The starting design is an antibody Fv, made of heavy-chain (HC) and light-chain (LC) variable domains, and it has no reliably predicted way of sitting on its target, a DUF433 domain-containing protein from a Chloroflexota bacterium. Every structure and binding outcome here is computed, and none is measured.

Target sequence: MPSGNQRPEFLTEHPHIIRLQGVHGGRPIVRGTGVSVQTIVALFKQNVSPEQIVEDYDGDLTFAQVYDALSYYYDHPGEIDQYLEENRAALEQGWQPPVSS

Starting design: VH: QVQLKESGPGLVAPSQSLSITCTVSGFSLTSGRINWVRQPPGKGLEWLGMISSSGSTSYNSALKSRLSISKDNSKSQVFLKMNSLHTDDTARYYCARMGFAEADYWGQGTTLTVSS VL: DIQMTQSPASLSASVGETVTITCRASGNINNRLAWYQQKQGKSPQLLVYYAALLADGVPSRFSGSGSGTQYSLKINSLQPEDFGSYYCQHYYSYPLTFGGGTKLEIK

In silico complex, binder last:
């Protein structure tokens, strides 16, 4: 049951992964941080290692949290891949290197 | 919900010191880092420094000798101190939780005017 | 320290046009680049992180790209709410630095 000062937490089978209403549209997040599972997966798919993710977050995420997010992904790949698909159009819009002036 | 609010003196004379307090709610200072950013009137953003969840600090290189950032986790407060103020330090001062991820949280900022 | 060179400093465009803003880092920042929007009188808001990933709630007409030392923000089909100032920022190493900013104005 949620406290009076927090949004309701909806638990998952993954001890570090929850949902909060109104946070990332209720998408899975790392508990206590607000970092979404889809973000950790997006970074991982861009070849950012779990070690580098932990280093980039400089104490705000632990190895256990990062690996639990990846574990959640492998239990729920369709869900997370659908969330990632929503950003695909931005990456495919014909970017070109700037011409120096 | 995550909120940050800056509180400072508003008007300070040159050569004196600034102290601004950032009060946070909706997260613990032991699980999130806080950055300080300022913006002079009509100009761009300038990063001032940060304090990590563990209490480690880093500062803007040009201002390092005049800056100090500290916090009190139990009061959910982060403190920015700046010595030897000049009129060039006139700016809006922000505290922000910059997560380098899909969401940031910024205070509304507090204006400091340095004038005799 | 890594410096960010942002261009152009100002840009005029019409609703419906596509614009591109660029940033160059003085050293490799390995995609640790964010883009911020700041509307007049408001705090900055994150648009893009890790060079190309959209922040929560940001419309898909915004896109970030680039690698190494060169990065771009593209805004397709400009809307009235897109006018304001834009800043890049690296977070590869401390100290963090912002680009000089781009003021996007209605033509």
């Amino acid at each position: 049951m949620p406290s009076g000062n927090q949004r309701p937490e909806f638990l998952t089978e993954h001890p570090h992964i929850i949902r909060l209403q109104g946070v990332h549209g209720g998408r899975p997040i790392v508990r206590g941080t607000g970092v979404s599972v889809q973000t950790i997966v997006a970074l991982f798919k861009q070849n950012v290692s779990p070690e580098q993710i932990v280093e980039d977050y400089d104490g705000d995420l632990t190895f256990a949290q990062v690996y639990d997010a990846l574990s959640y992904y492998y239990d729920h790949p369709g869900e997370i891949d659908q969330y990632l698909e929503e950003n695909r159009a931005a990456l495919e819009q014909g970017w070109q290197p700037p011409v120096s002036s | 919900q995550v909120q940050l609010k800056e509180s400072g003196p508003g008007l300070v004379a040159p050569s004196q010191s600034l102290s601004i307090t950032c009060t946070v709610s909706g997260f613990s200072l032991t699980s999130g880092r806080i950055n300080w950013v300022r913006q002079p009137p009509g100009k761009g953003l300038e990063w001032l420094g940060m304090i990590s969840s563990s209490g480690s600090t880093s500062y803007n290189s040009a201002l390092k000798s005049r800056l100090s950032i500290s916090k009190d986790n139990s009061k959910s407060q982060v403190f920015l101190k700046m010595n030897s103020l000049h009129t060039d330090d006139t700016a809006r001062y922000y505290c922000a939780r910059m997560g380098f991820a899909e969401a940031d949280y910024w205070g509304q900022g507090t204006t400091l005017t340095v004038s005799s | 320290d890594i410096q960010m060179t942002q261009s152009p400093a100002s840009l005029s465009a019409s609703v419906g046009e596509t614009v591109t803003i660029t940033c160059r880092a003085s050293g490799n920042i390995n995609n640790r680049l964010a883009w911020y929007q700041q509307k007049q009188g408001k705090s900055p808001q994150l648009l893009v992180y890790y060079a190309a990933l959209l922040a929560d709630g940001v419309p898909s007409r915004f896109s970030g790209s680039g690698s190494g030392t060169q990065y771009s923000l593209k805004i397709n089909s400009l809307q009235p709410e897109d006018f304001g100032s834009y800043y890049c920022q690296h977070y590869y190493s401390y100290p963090l630095t912002f680009g000089g900013g781009t003021k996007l104005e209605i033509k």

Residues are numbered sequentially along each chain, and those without an HC or LC label belong to the target. Each variant is built on the best design so far and compared with it.

What is the verdict on HC Ser28 to Phe in CDR-H1, together with HC Ala103 to Glu in CDR-H3?

Prediction: Beneficial. The antibody now settles into a pose, although neither new side chain keeps a steady hold on the target. The contacts do not explain the gain, and neither mutation can be credited alone. Both are carried forward.

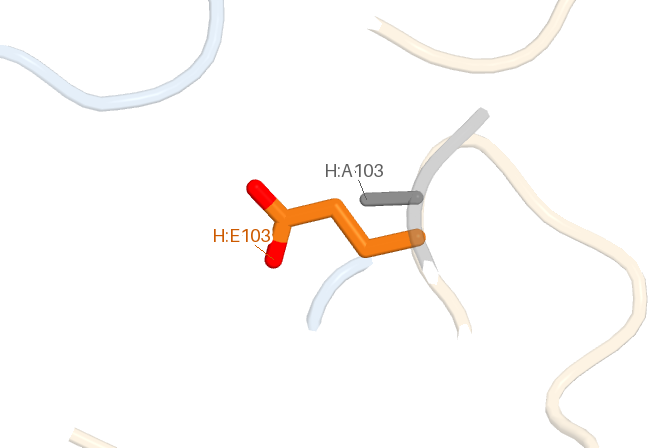
HC Ala103 to Glu, with no target residue near enough to draw; close-ups show the old side chain in gray, the new in orange and target residues in blue. Each close-up shows one of several predicted models, with close polar atoms joined by dashes; some don't hold up in repeat predictions, and the text doesn't count them.

Is LC Arg32 to Asn, in CDR-L1, likely to improve, impair or maintain binding?

Prediction: Likely impairs, severely. The arginine lies against Gln52 and forms a salt bridge with Asp56, both helical residues. Asparagine is shorter and uncharged, so it cannot make that bridge, and the variant has no dependable pose.

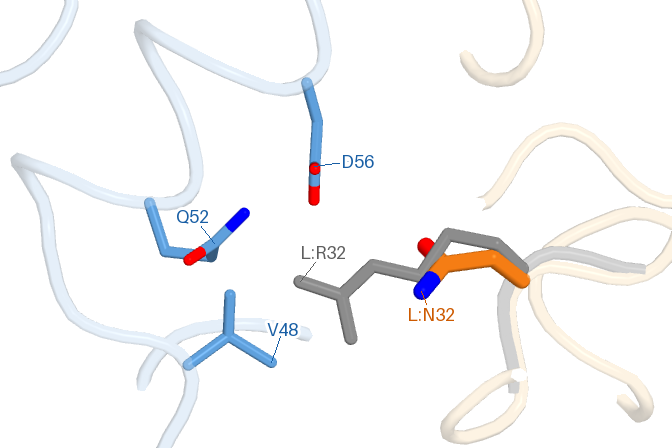
LC Arg32 to Asn, overlaid on the earlier pose, with Val48, Gln52 and Asp56.

What happens to affinity when LC Leu53 in CDR-L2 becomes Ile?

Prediction: Affinity falls. The leucine only grazes Leu43, yet with isoleucine the pose becomes uncertain. Branching nearer the backbone may suit this loop poorly, but so faint a contact explains little.

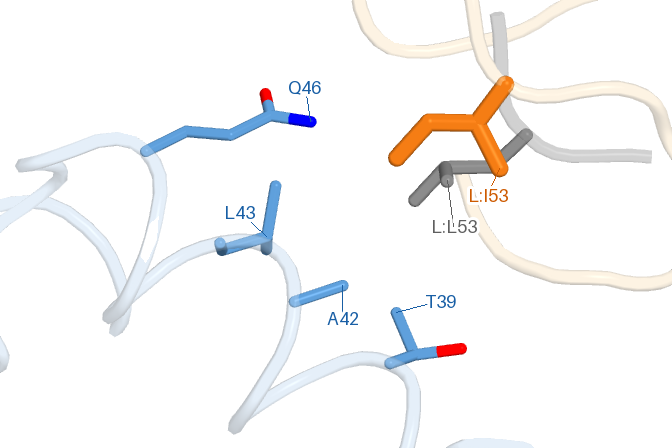
LC Leu53 to Ile beside Thr39, Ala42, Leu43 and Gln46.

What is the verdict on HC Ser31 to Asp in CDR-H1?

Prediction: Detrimental. The serine brushes Asp60, in a target loop that also carries Asp58. An added negative charge may be repelled by this acidic patch, and no reliable pose emerges.

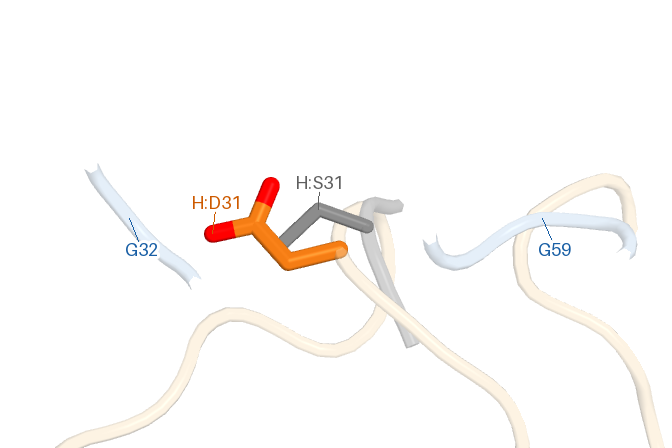
HC Ser31 to Asp, overlaid on the earlier pose, with Gly32 and Gly59.

Would HC Gly32 to Tyr, in CDR-H1, improve, impair or maintain binding?

Prediction: Likely impairs. The glycine makes only glancing contact with Asp60, and the tyrosine variant cannot be placed with confidence. There may be too little room for a ring, or the loop may need glycine's flexibility.

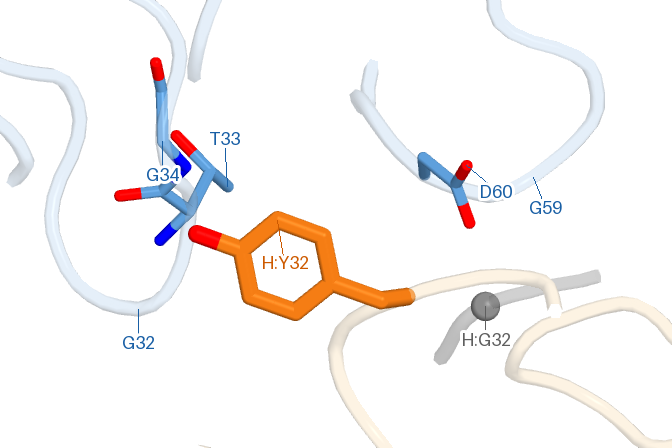
HC Gly32 to Tyr near the target's Gly32, Thr33, Gly34, Gly59 and Asp60.

How does affinity respond to HC Ser53 to Tyr in CDR-H2?

Prediction: Affinity falls. The serine hydrogen-bonds to the backbone of Gly59. Tyrosine also has a hydroxyl, but holds it much farther out, probably too far for the same bond. The pose is no longer well defined.

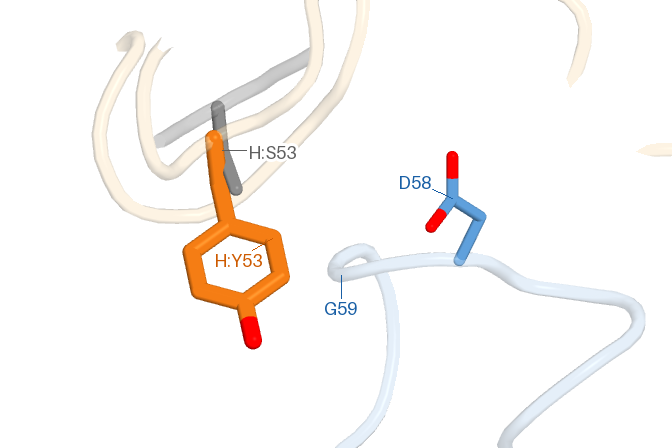
HC Ser53 to Tyr beside Asp58 and Gly59.

What is the verdict on LC Tyr49 to Lys, in the framework?

Prediction: Strongly detrimental. The tyrosine both rests against and hydrogen-bonds to the helical Thr39. A flexible, charged lysine probably replaces neither the flat ring nor its well-placed hydroxyl, and the variant finds no settled pose.

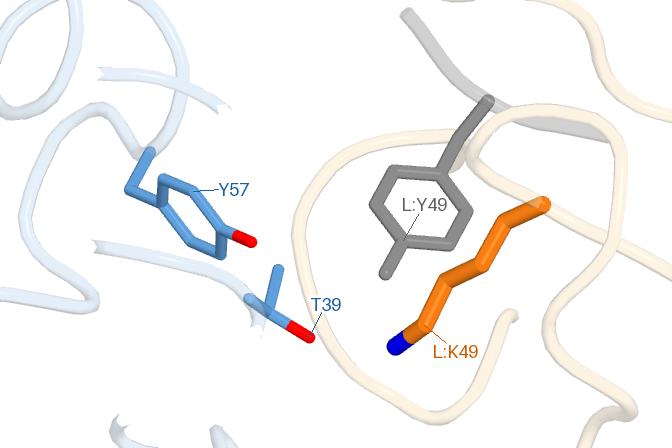
LC Tyr49 to Lys with Thr39 and Tyr57.

Should LC Arg32 to Lys improve, impair or maintain binding?

Prediction: Likely impairs. Lysine keeps the positive charge, yet the pose in which arginine meets Gln52 and Asp56 is no longer dependable. The setback is smaller than with asparagine, suggesting that charge helps but that arginine's reach and broad guanidinium group also matter.

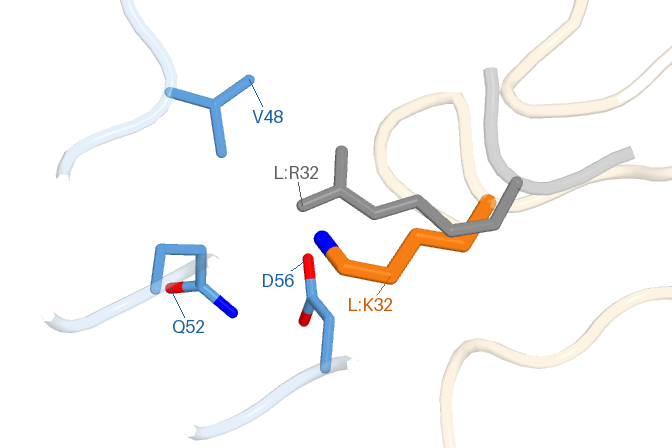
LC Arg32 to Lys with Val48, Gln52 and Asp56.

What happens to affinity when HC Gly26 in CDR-H1 becomes Ile?

Prediction: Affinity rises sharply. The glycine skims Met1 and Ser3, while the isoleucine has no lasting target contact. However, the pose shifts, bringing HC Phe27 against Leu20, and HC Phe28 against Leu20 and Val23. The benefit seems indirect: replacing a flexible glycine may shape the loop so that its rings reach this hydrophobic patch. The mutation is carried forward.

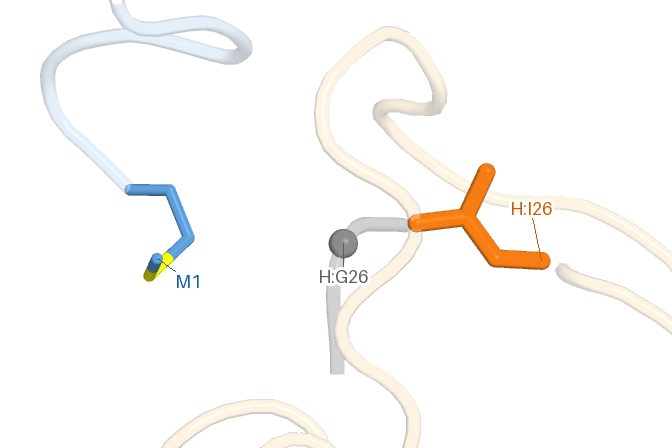
HC Gly26 to Ile near Met1.

What is the verdict on LC Tyr50 to Arg in CDR-L2?

Prediction: Strongly detrimental. The tyrosine ring sits against Leu43 on a target helix. A charged arginine is probably a poor partner for that nonpolar side chain, and the variant lacks a trustworthy pose.

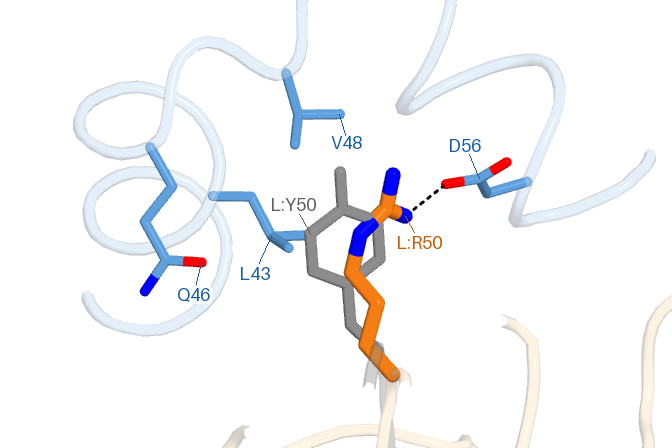
LC Tyr50 to Arg among Leu43, Gln46, Val48 and Asp56.

Does returning HC Phe28 to Ser improve, impair or maintain binding?

Prediction: Likely impairs, by a wide margin. The phenylalanine nestles against Leu20, Val23 and Gly34, whereas serine makes no steady contact. The antibody shifts, and although LC Tyr50 gains a hydrogen bond to Asp56, HC Phe27 leaves Leu20, HC Thr30 loses its backbone hydrogen bond to Gly32, and HC Arg97 loses its salt bridge to Asp60. The ring appears to anchor much more than its own patch.

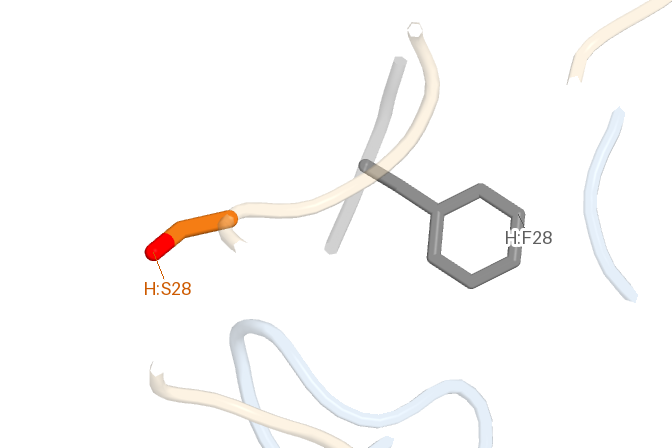
HC Phe28 to Ser, with the old binder overlaid on the new pose and no target residue close enough to show.

What happens to affinity when HC Phe28 to Ser is paired with HC Gly99 to Leu in CDR-H3?

Prediction: Affinity falls steeply. HC Leu99 makes a backbone hydrogen bond to Tyr57, which the glycine only brushed, and in the altered pose HC Glu103 meets His24. But HC Ser28 again holds nothing steadily, HC Phe27 leaves Leu20, HC Leu29 leaves Thr33, and HC Thr30 loses its bond to Gly32. The new contacts apparently cannot make up for the missing ring.

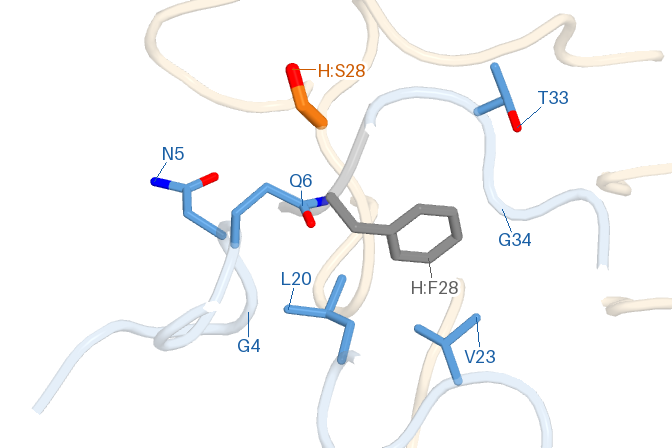
HC Phe28 to Ser with target residues including Leu20, Val23, Thr33 and Gly34.

What is the verdict on HC Phe28 to Leu?

Prediction: Strongly detrimental. Leucine still meets Leu20 but gives up Val23 and Gly34. The HC Arg97 salt bridge to Asp60 and the HC Glu102 hydrogen bond to His24 also disappear. Hydrophobicity alone seems insufficient, and the patch probably needs the breadth of a ring.

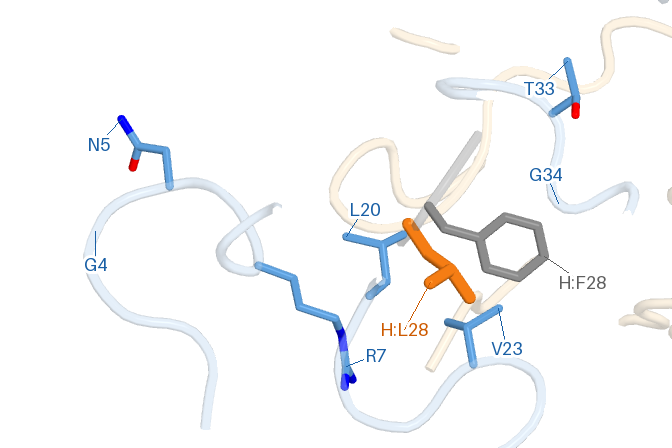
HC Phe28 to Leu with target residues including Arg7, Leu20, Val23 and Gly34.

Would HC Ser31 to Met, combined with LC Tyr49 to Phe, improve, impair or maintain binding?

Prediction: Likely impairs. The methionine lacks even the serine's light touch, which in this pose is on Gly32. LC Phe49 still rests on Thr39 but has no hydroxyl to bond with it. Elsewhere, HC Phe27 parts from Leu20, HC Phe28 from Gly34, and HC Ser53 from the Gly59 backbone. The missing hydroxyl is a plausible cause, but the two mutations cannot be separated.

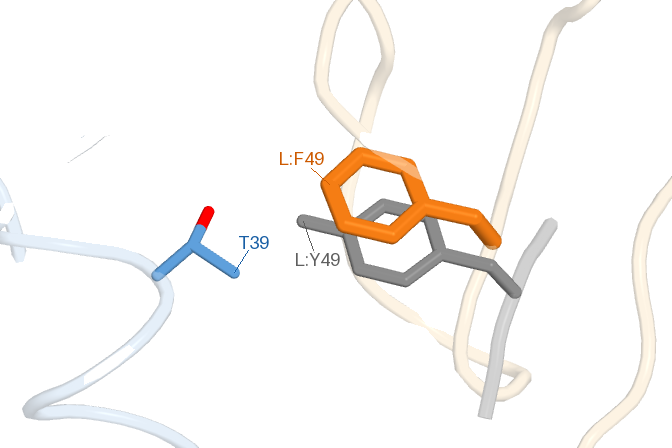
LC Tyr49 to Phe beside Thr39.

How does affinity respond to HC Phe27 to Val in CDR-H1, together with HC Glu102 to Ile in CDR-H3?

Prediction: Affinity falls. Valine loses the phenylalanine's contacts with Arg7 and Leu20. The glutamate lies against His24 and hydrogen-bonds to His24, Ser36 and Thr39, while the nonpolar isoleucine merely grazes Tyr57. As the pose moves, HC Phe28 reaches Gly32, and HC Arg33 gains a salt bridge and hydrogen bond to Asp58 but stops resting on Tyr57. HC Leu29 and HC Thr30 also let go of Thr33 and Gly32. Either mutation, or both, could be responsible.

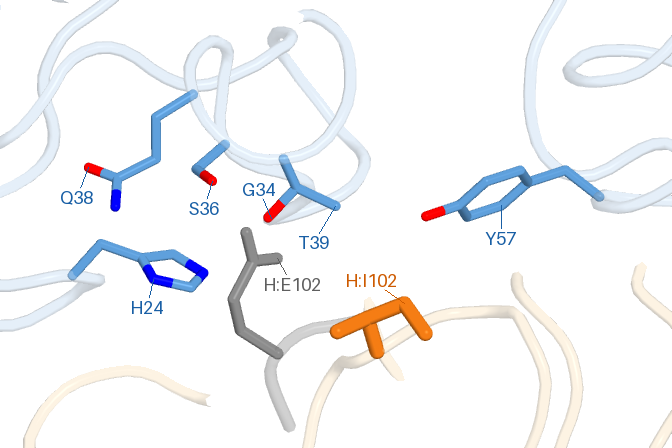
HC Glu102 to Ile with His24, Ser36, Thr39, Tyr57 and neighboring target residues.

The best design overall carries HC Gly26 to Ile, HC Ser28 to Phe and HC Ala103 to Glu. It is predicted to bind far better than the starting design, with a confidently modelled interface.

Final design: VH: QVQLKESGPGLVAPSQSLSITCTVSIFFLTSGRINWVRQPPGKGLEWLGMISSSGSTSYNSALKSRLSISKDNSKSQVFLKMNSLHTDDTARYYCARMGFAEEDYWGQGTTLTVSS VL: DIQMTQSPASLSASVGETVTITCRASGNINNRLAWYQQKQGKSPQLLVYYAALLADGVPSRFSGSGSGTQYSLKINSLQPEDFGSYYCQHYYSYPLTFGGGTKLEIK

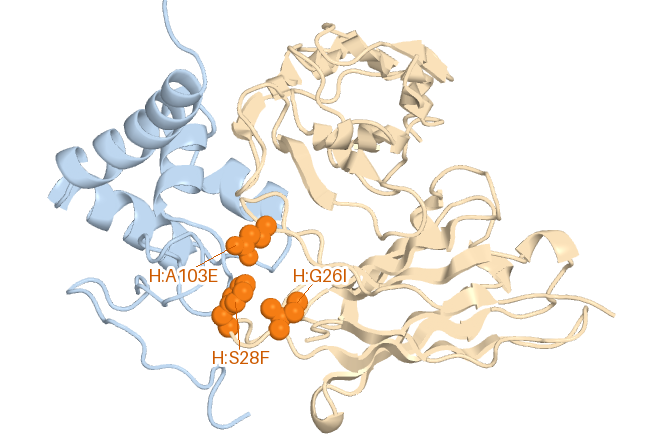
The whole final complex, with the target in pale blue, the binder in pale orange and side chains that differ from the start as orange spheres.

The predictions favor aromatic rings on the target's hydrophobic loop patch: above all HC Phe28 on Leu20 and Val23, with HC Phe27 beside it and isoleucine rather than glycine at HC position 26. HC Leu29 and HC Thr30 continue the contact along Thr33 and Gly32.

The target's acidic residues call for arginine, with LC Arg32 at Asp56 and HC Arg33 and HC Arg97 at Asp60. The small, polar HC Ser53 suits the Gly59 backbone, and HC Glu102 supplies hydrogen bonds to His24, Ser36 and Thr39. The helix bearing Thr39 and Leu43 favors LC Tyr49 and LC Tyr50. LC Tyr94 on Asp58, LC Asp56 on His24 and LC Leu54 on Leu91 also contribute contacts, though these positions are untested.

The predictions argue against shrinking HC Phe28, replacing LC Arg32 even with lysine, putting positive charges at LC positions 49 or 50, adding an acid at HC position 31, or fitting tyrosine into HC positions 32 or 53. Even a conservative swap at a faint contact, such as LC Leu53 to Ile, can cost predicted affinity.